Target: Transcription regulator TrmB N-terminal domain-containing protein.

Target sequence: MKGKRIHVADTLISLGLGRPVARTLAYLNTVYEATSYELGTVTGLPQPEVSIVMRQLKEHDWINEREEKKQGKGRPYKIYTLKVGFKDIITQLENQQRNAVEEVQARIKRLKELGK

Starting minibinder: QLTRRERIGRLFEAARQAVEQAAREKGLSEDELFDAFARLQRAVLDNADDVEATRRRLEEIVREVQ

Backbone model:
Amino acid sequence: MKGKRIHVADTLISLGLGRPVARTLAYLNTVYEATSYELGTVTGLPQPEVSIVMRQLKEHDWINEREEKKQGKGRPYKIYTLKVGFKDIITQLENQQRNAVEEVQARIKRLKELGK
Amino acid sequence: QLTRRERIGRLFEAARQAVEQAAREKGLSEDELFDAFARLQRAVLDNADDVEATRRRLEEIVREVQ
Repeated sequence: MKGKRIHVADTLISLGLGRPVARTLAYLNTVYEATSYELGTVTGLPQPEVSIVMRQLKEHDWINEREEKKQGKGRPYKIYTLKVGFKDIITQLENQQRNAVEEVQARIKRLKELGK
Repeated sequence: QLTRRERIGRLFEAARQAVEQAAREKGLSEDELFDAFARLQRAVLDNADDVEATRRRLEEIVREVQ
């Protein structure tokens, strides 16, 4: 299937998300869980940038994070899952956009009153 | 023995593979496929405490896509 008429990540970007965040979020919808390494592979981001993206998603309260350590093997690694359904995330972003527009319009109206 | 999380994860993966196969066979658009995944995610979020309820809902979604 190659008919990419609408990109989910592009839609999220138009709703105000940064591109790396949008791509990561879209991928998380397609899997039950993902490691930080898997996310870096899919997005093409270095691990420090993956950490920054995941912190932003945690600040939105959209993901759960847990640590997992293999028996007798290396450093623990982080695993991520969606905490909120993708359609609910879209609704939250739509509401944020609507509120931002209304606030700007109100400020513009007040500035026009001052110019009188 | 598998934990509840591990059981649900395996059920989700099986459903995802079935949805992907059905999408290839029917020529689903990218949006339709993404929506099917969102429905699978909703099933898990809504029923996470009940493995059998999650299984039933995931199977329903797969059938509707097929």

All structures and outcomes here were predicted by computer, and none was measured.

## Step 1: L28E and R42Y

I'd call L28E with R42Y a plain gain for predicted binding. Binder position 28, in a loop, had no steady target contact as either residue. On helix 2, Arg42 had formed a salt bridge with target Asp88. Tyr42 instead hydrogen-bonded to Asp88 and to the backbone of Gly85, Lys87 and Asp88, and packed against Gly85 and Lys87. That broader fit was the likelier cause, although neither substitution was tried alone. Both entered the parent sequence.

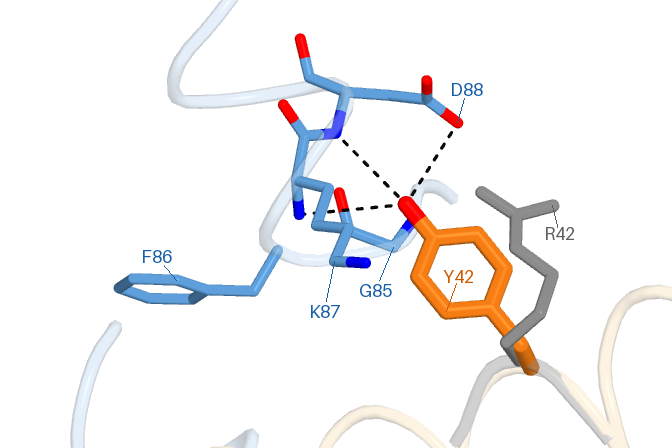
R42Y beside target Gly85, Phe86, Lys87 and Asp88, with the old side chain gray, the new one orange and the target's residues blue. Throughout, dashed lines are the polar contacts of just the one model drawn; only those that persist from model to model count as bonds in the text.

## Step 2: Q41F

Q41F probably impaired binding severely, going by the prediction. Gln41, on binder helix 2, had hydrogen-bonded to the backbone of target Leu28, Asn29 and Val31 while resting against Asn29 and Leu82. The variant had no reliable placement on the target. A phenyl ring cannot replace an amide's hydrogen bonds, which may explain the loss.

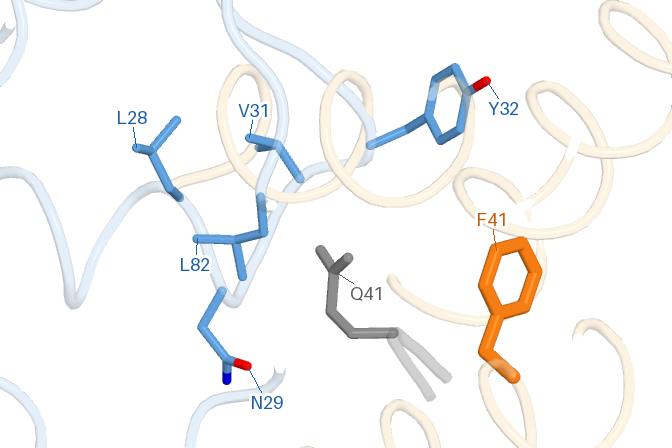
Q41F overlaid on the parent's pose, near target Leu28, Asn29, Val31 and Leu82.

## Step 3: Q41L

For Q41L against the target, the forecast was strongly unfavorable. Leucine is much closer to glutamine in size, yet the binding pose again became uncertain. This suggested that filling the space was not enough, and that the target backbone needed a polar partner here. Gln41 stayed.

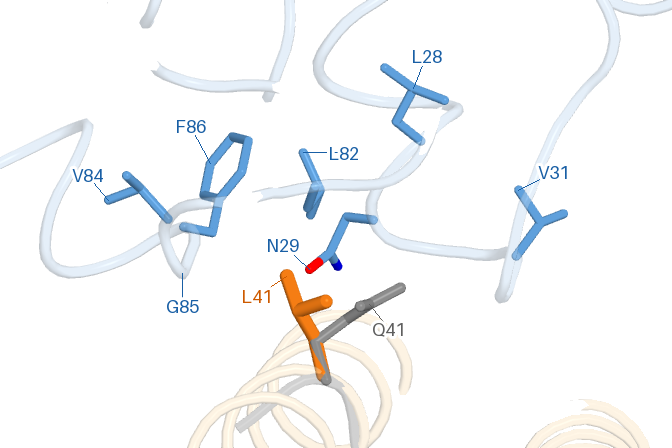
Q41L overlaid on the parent's pose, near target Leu28, Asn29, Val31 and Leu82.

## Step 4: A18L and Q41R

A18L with Q41R was expected to weaken binding greatly. Ala18, on binder helix 1, had made no lasting target contact, and the variant could not be placed with confidence. Arginine can donate hydrogen bonds, but its long, charged side chain may have fitted the Gln41 site poorly. A contribution from A18L could not be excluded.

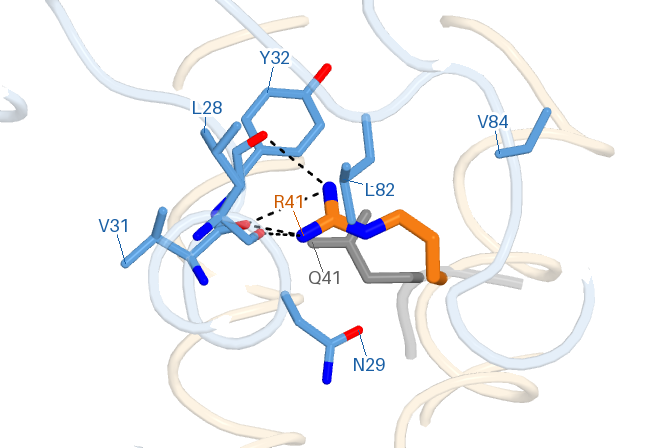
Q41R near target Leu28, Asn29, Val31 and Leu82.

## Step 5: R5T and F34T

With R5T and F34T, modelled binding dropped sharply. Arg5, on binder helix 1, had lain against target Tyr32 and Arg66. Phe34, on helix 2, had packed against target Val8, Ala26, Asn29, Thr30 and Phe86, with a backbone hydrogen bond involving Asn29. No dependable pose remained. Short threonines presumably covered less of both patches, though their effects could not be separated.

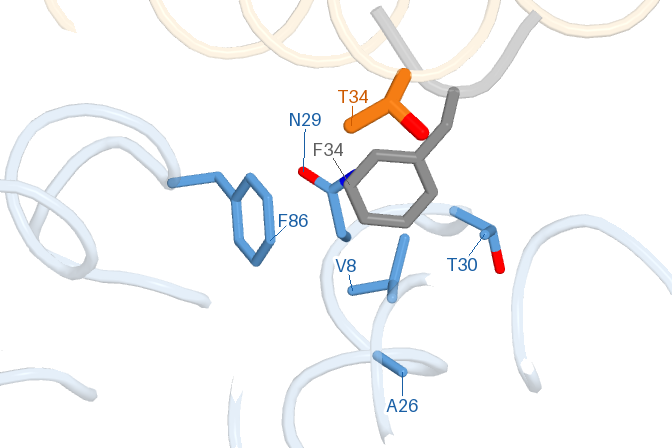
F34T among target Val8, Ala26, Asn29, Thr30 and Phe86.

## Step 6: F37N and Q41T

Looking at F37N with Q41T, the predicted verdict was heavily unfavorable. Phe37, a turn from Gln41 on binder helix 2, had leaned on target Thr30, and the variant found no convincing pose. Asparagine offers less nonpolar surface, and threonine was probably too short to reach the backbone groups that Gln41 had bonded. Either could have been responsible.

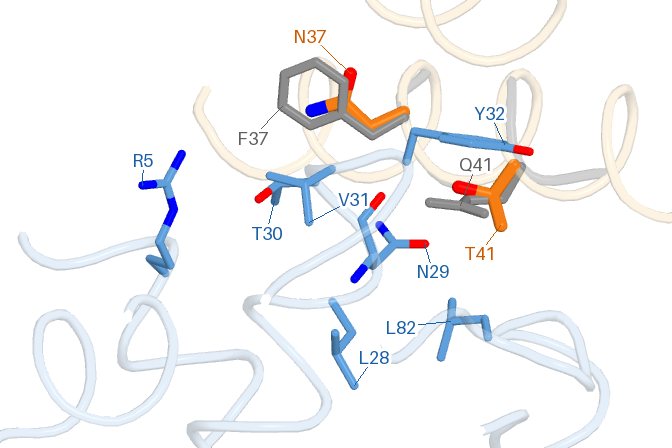
F37N and Q41T overlaid on the parent's pose, near target Leu28, Asn29, Thr30 and Val31.

## Step 7: R5D and F37Q

I'd call R5D with F37Q a large loss for predicted binding. Binder Asp5 turned the like-charge pairing with target Arg66 into a salt bridge, and both packed against and hydrogen-bonded to Tyr32. However, it sat near the negative target Glu33. Gln37 still touched Thr30, while binder Phe34 lost contact with Ala26. The new repulsion or poorer nonpolar packing may have outweighed the salt bridge.

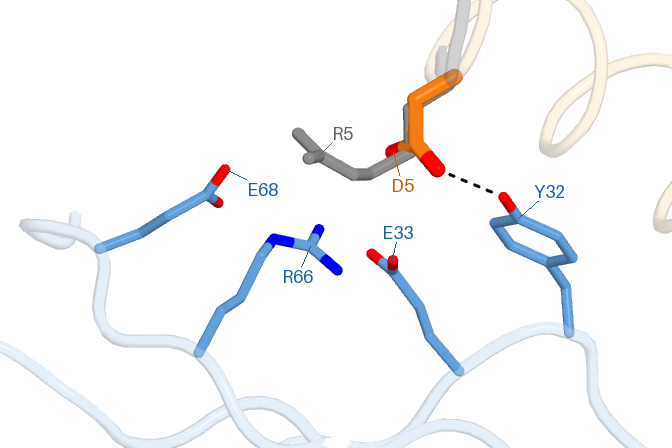
R5D beside target Tyr32, Glu33, Arg66 and Glu68.

## Step 8: R16Y and E30S

R16Y with E30S probably impaired binding badly, according to the model. Arg16, on binder helix 1, had only grazed target Thr30. Glu30, on helix 2, had packed against target Lys4 and hydrogen-bonded to the backbone of target Arg5. The variant's placement was uncertain. Serine may have lacked the reach and charge to suit this basic stretch, though R16Y could also have mattered.

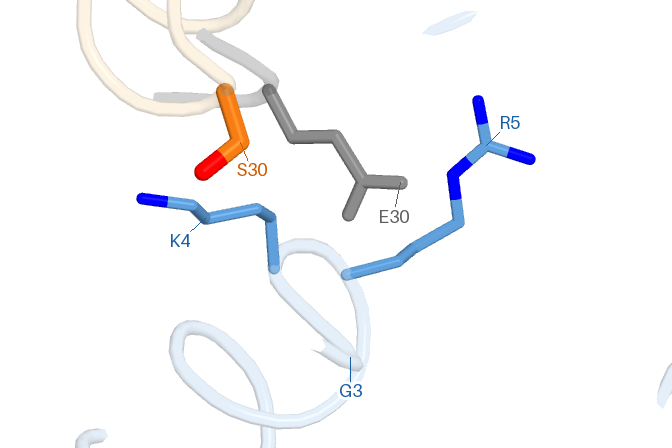
E30S overlaid on the parent's pose, near target Gly3, Lys4 and Arg5.

## Step 9: I8F

For I8F against the target, the computed result was very unfavorable. Position 8, on binder helix 1, packed against target Tyr32 both before and after. Binder Phe12 even gained contact with target Thr30, and binder Val44 with Tyr32. The contacts did not explain the decline, and Ile8 was kept.

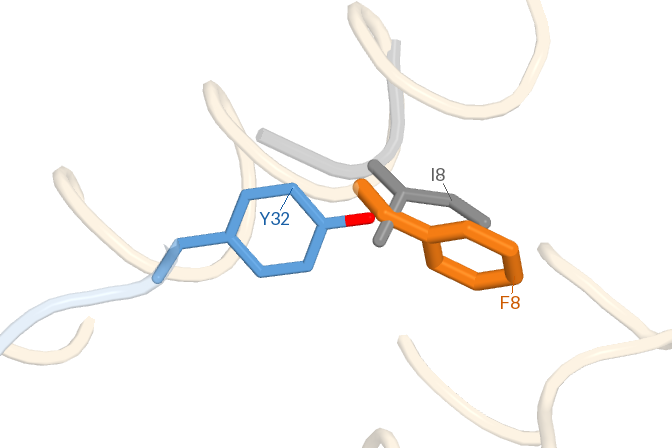
I8F beside target Tyr32.

## Step 10: D31E and F34L

D31E with F34L was expected to weaken binding substantially. Asp31, on binder helix 2, had just brushed target Lys4, whereas Phe34 had spanned the patch from Val8 to Phe86. No trustworthy pose emerged. Leucine, like threonine earlier, may have been too small to replace the ring, but both came with a second substitution.

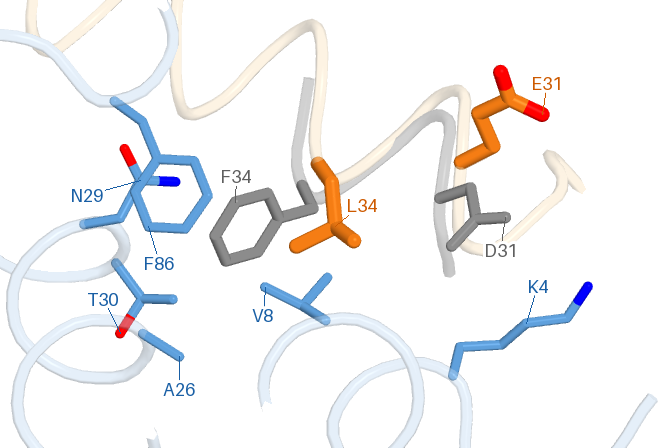
D31E and F34L overlaid on the parent's pose, near target Lys4, Val8, Asn29 and Phe86.

## Step 11: E30A

With E30A, modelled binding fell steeply. Alanine removed the carboxylate and most of the side chain that had met target Lys4 and the Arg5 backbone, and the pose became unreliable. This single substitution supported the idea that binder position 30 needed a long, acidic residue.

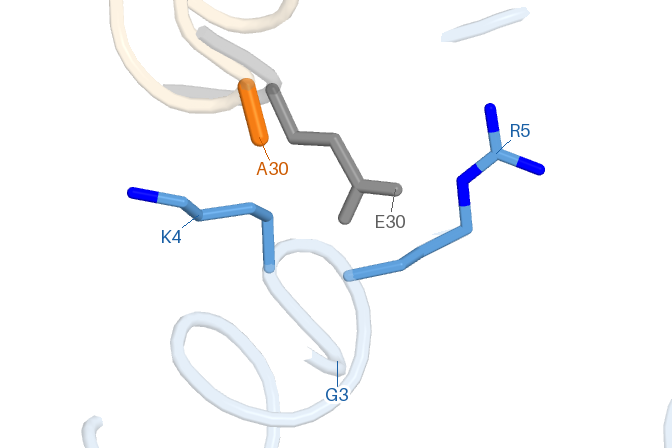
E30A overlaid on the parent's pose, near target Gly3, Lys4 and Arg5.

## Step 12: G9M and A38Q

Looking at G9M with A38Q, the predicted verdict was decidedly unfavorable. Gly9, on binder helix 1, had lightly touched target Tyr32, as Ala38, on helix 2, had Asn29. The variant lacked a credible pose. One or both of these small residues may have sat where a long side chain would crowd the target.

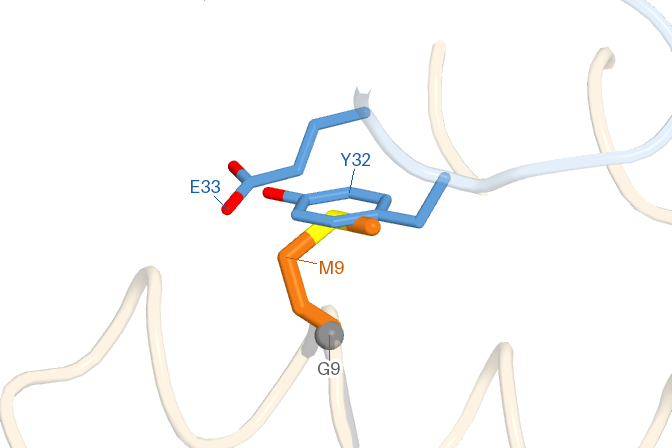
G9M overlaid on the parent's pose, near target Tyr32 and Glu33.

## Step 13: R5W and Q41W

I'd call R5W with Q41W a major setback for predicted binding. Tryptophans replaced the binder arginine beside target Tyr32 and Arg66 and the glutamine bonded to the target backbone, leaving no well-defined pose. Losing the Gln41 amide could have sufficed, given the earlier single substitutions, so little was learned about Trp5.

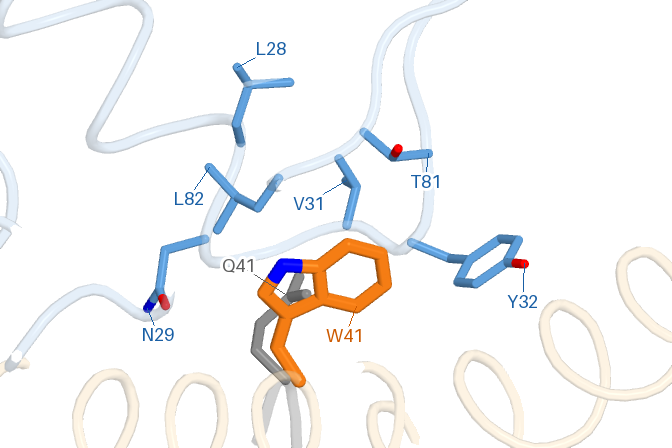
Q41W overlaid on the parent's pose, near target Leu28, Asn29, Val31 and Leu82.

## Step 14: A38S

A38S probably improved binding, with a clear gain in the prediction. Binder Ser38 kept alanine's glancing contact with target Asn29 and also brushed Phe86. A small hydroxyl may have filled this spot without the crowding suspected for glutamine, although such light contacts did not fully explain the gain. A38S joined L28E and R42Y in the parent sequence.

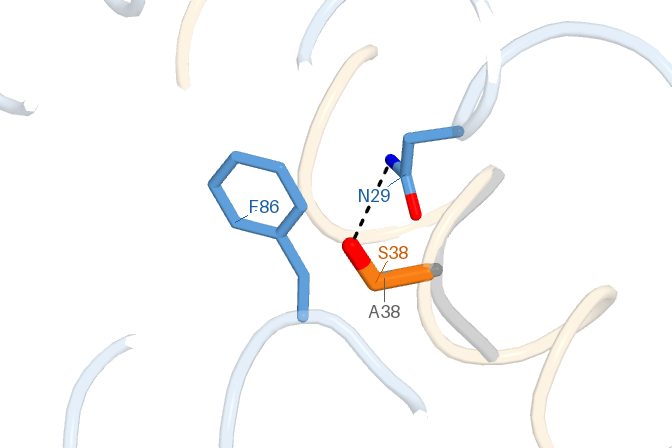
A38S beside target Asn29 and Phe86.

## Step 15: Y42H

For Y42H against the target, the forecast was plainly unfavorable. Binder His42 still packed against target Gly85 and Lys87, but lost all of tyrosine's hydrogen bonds and its packing on Asp88. Binder Glu30 regained contact with target Lys4, which did not compensate. The shorter ring probably could not reach the groups that tyrosine had bonded, so Tyr42 stayed.

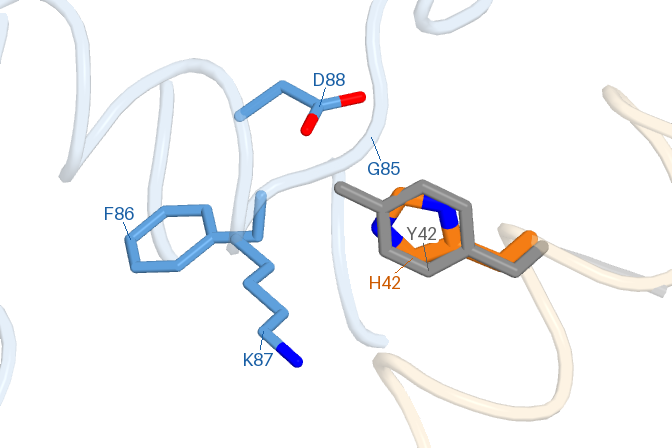
Y42H beside target Gly85, Phe86, Lys87 and Asp88.

## Step 16: D31N

D31N was expected to weaken binding greatly. In the updated parent sequence, binder Asp31 had only skimmed target His7 and Val8, yet the similarly sized asparagine left the pose in doubt. Those faint contacts did not account for the result. Losing negative charge near the target's basic N-terminus was one possibility.

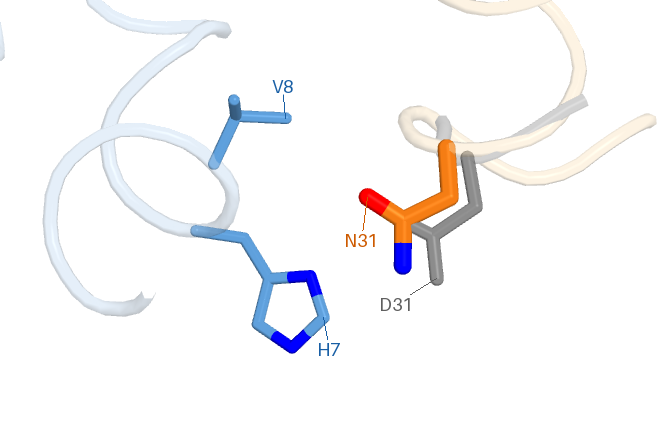
D31N overlaid on the parent's pose, near target His7 and Val8.

## Step 17: R5K and G9I

With R5K and G9I, modelled binding dropped far below that of the parent sequence. Binder Arg5 had packed against target Tyr32 and Arg66, with a backbone hydrogen bond involving Tyr32 and a salt bridge to Glu68. The variant could not be positioned reliably. Lysine kept the charge but not arginine's flat, multi-donor tip, and isoleucine may have crowded Tyr32 where Gly9 had left room. Neither effect was isolated.

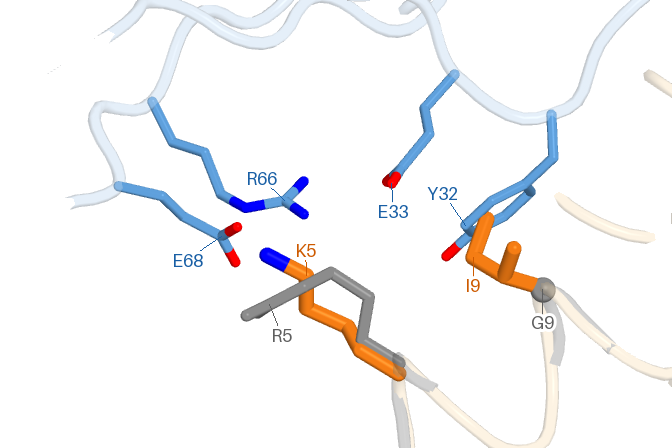
R5K and G9I overlaid on the parent's pose, near target Tyr32, Glu33, Arg66 and Glu68.

## What the target wanted

The best design came from step 14 and carried L28E, A38S and R42Y. It was predicted to bind far better than the starting design, with a confidently modelled interface.

Final sequence: QLTRRERIGRLFEAARQAVEQAAREKGESEDELFDAFSRLQYAVLDNADDVEATRRRLEEIVREVQ

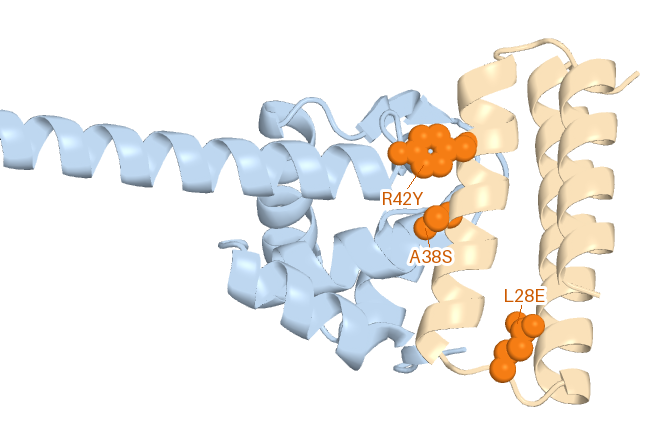
The final complex, with the target pale blue, the binder pale orange and side chains that differ from the start as orange spheres.

On binder helix 2, the predictions favored side chains able to hydrogen-bond to target backbone: Gln41 at Leu28, Asn29 and Val31, and Tyr42 at Gly85, Lys87 and Asp88. Every replacement of Gln41 fared far worse, and histidine did not match Tyr42. Around them, nonpolar packing came from binder Phe34 on the patch around target Val8 and Phe86, Phe37 on Thr30, and Leu45 on Lys83 and Val84. The phenylalanines were changed only in pairs, and Leu45 was never varied.

On binder helix 1, Arg5, Ile8 and Phe12 gathered around target Tyr32. Isoleucine was preferred to phenylalanine at position 8, and no variant lacking Arg5 did better, even with a salt bridge to target Arg66.

At the margins, the predictions favored acidic binder residues at positions 30 and 31, serine at 38 and, less certainly, glycine at 9. They argued against losing the Gln41 amide, shrinking the aromatic residues, neutralizing those acids or adding bulk where small residues lay close to the target.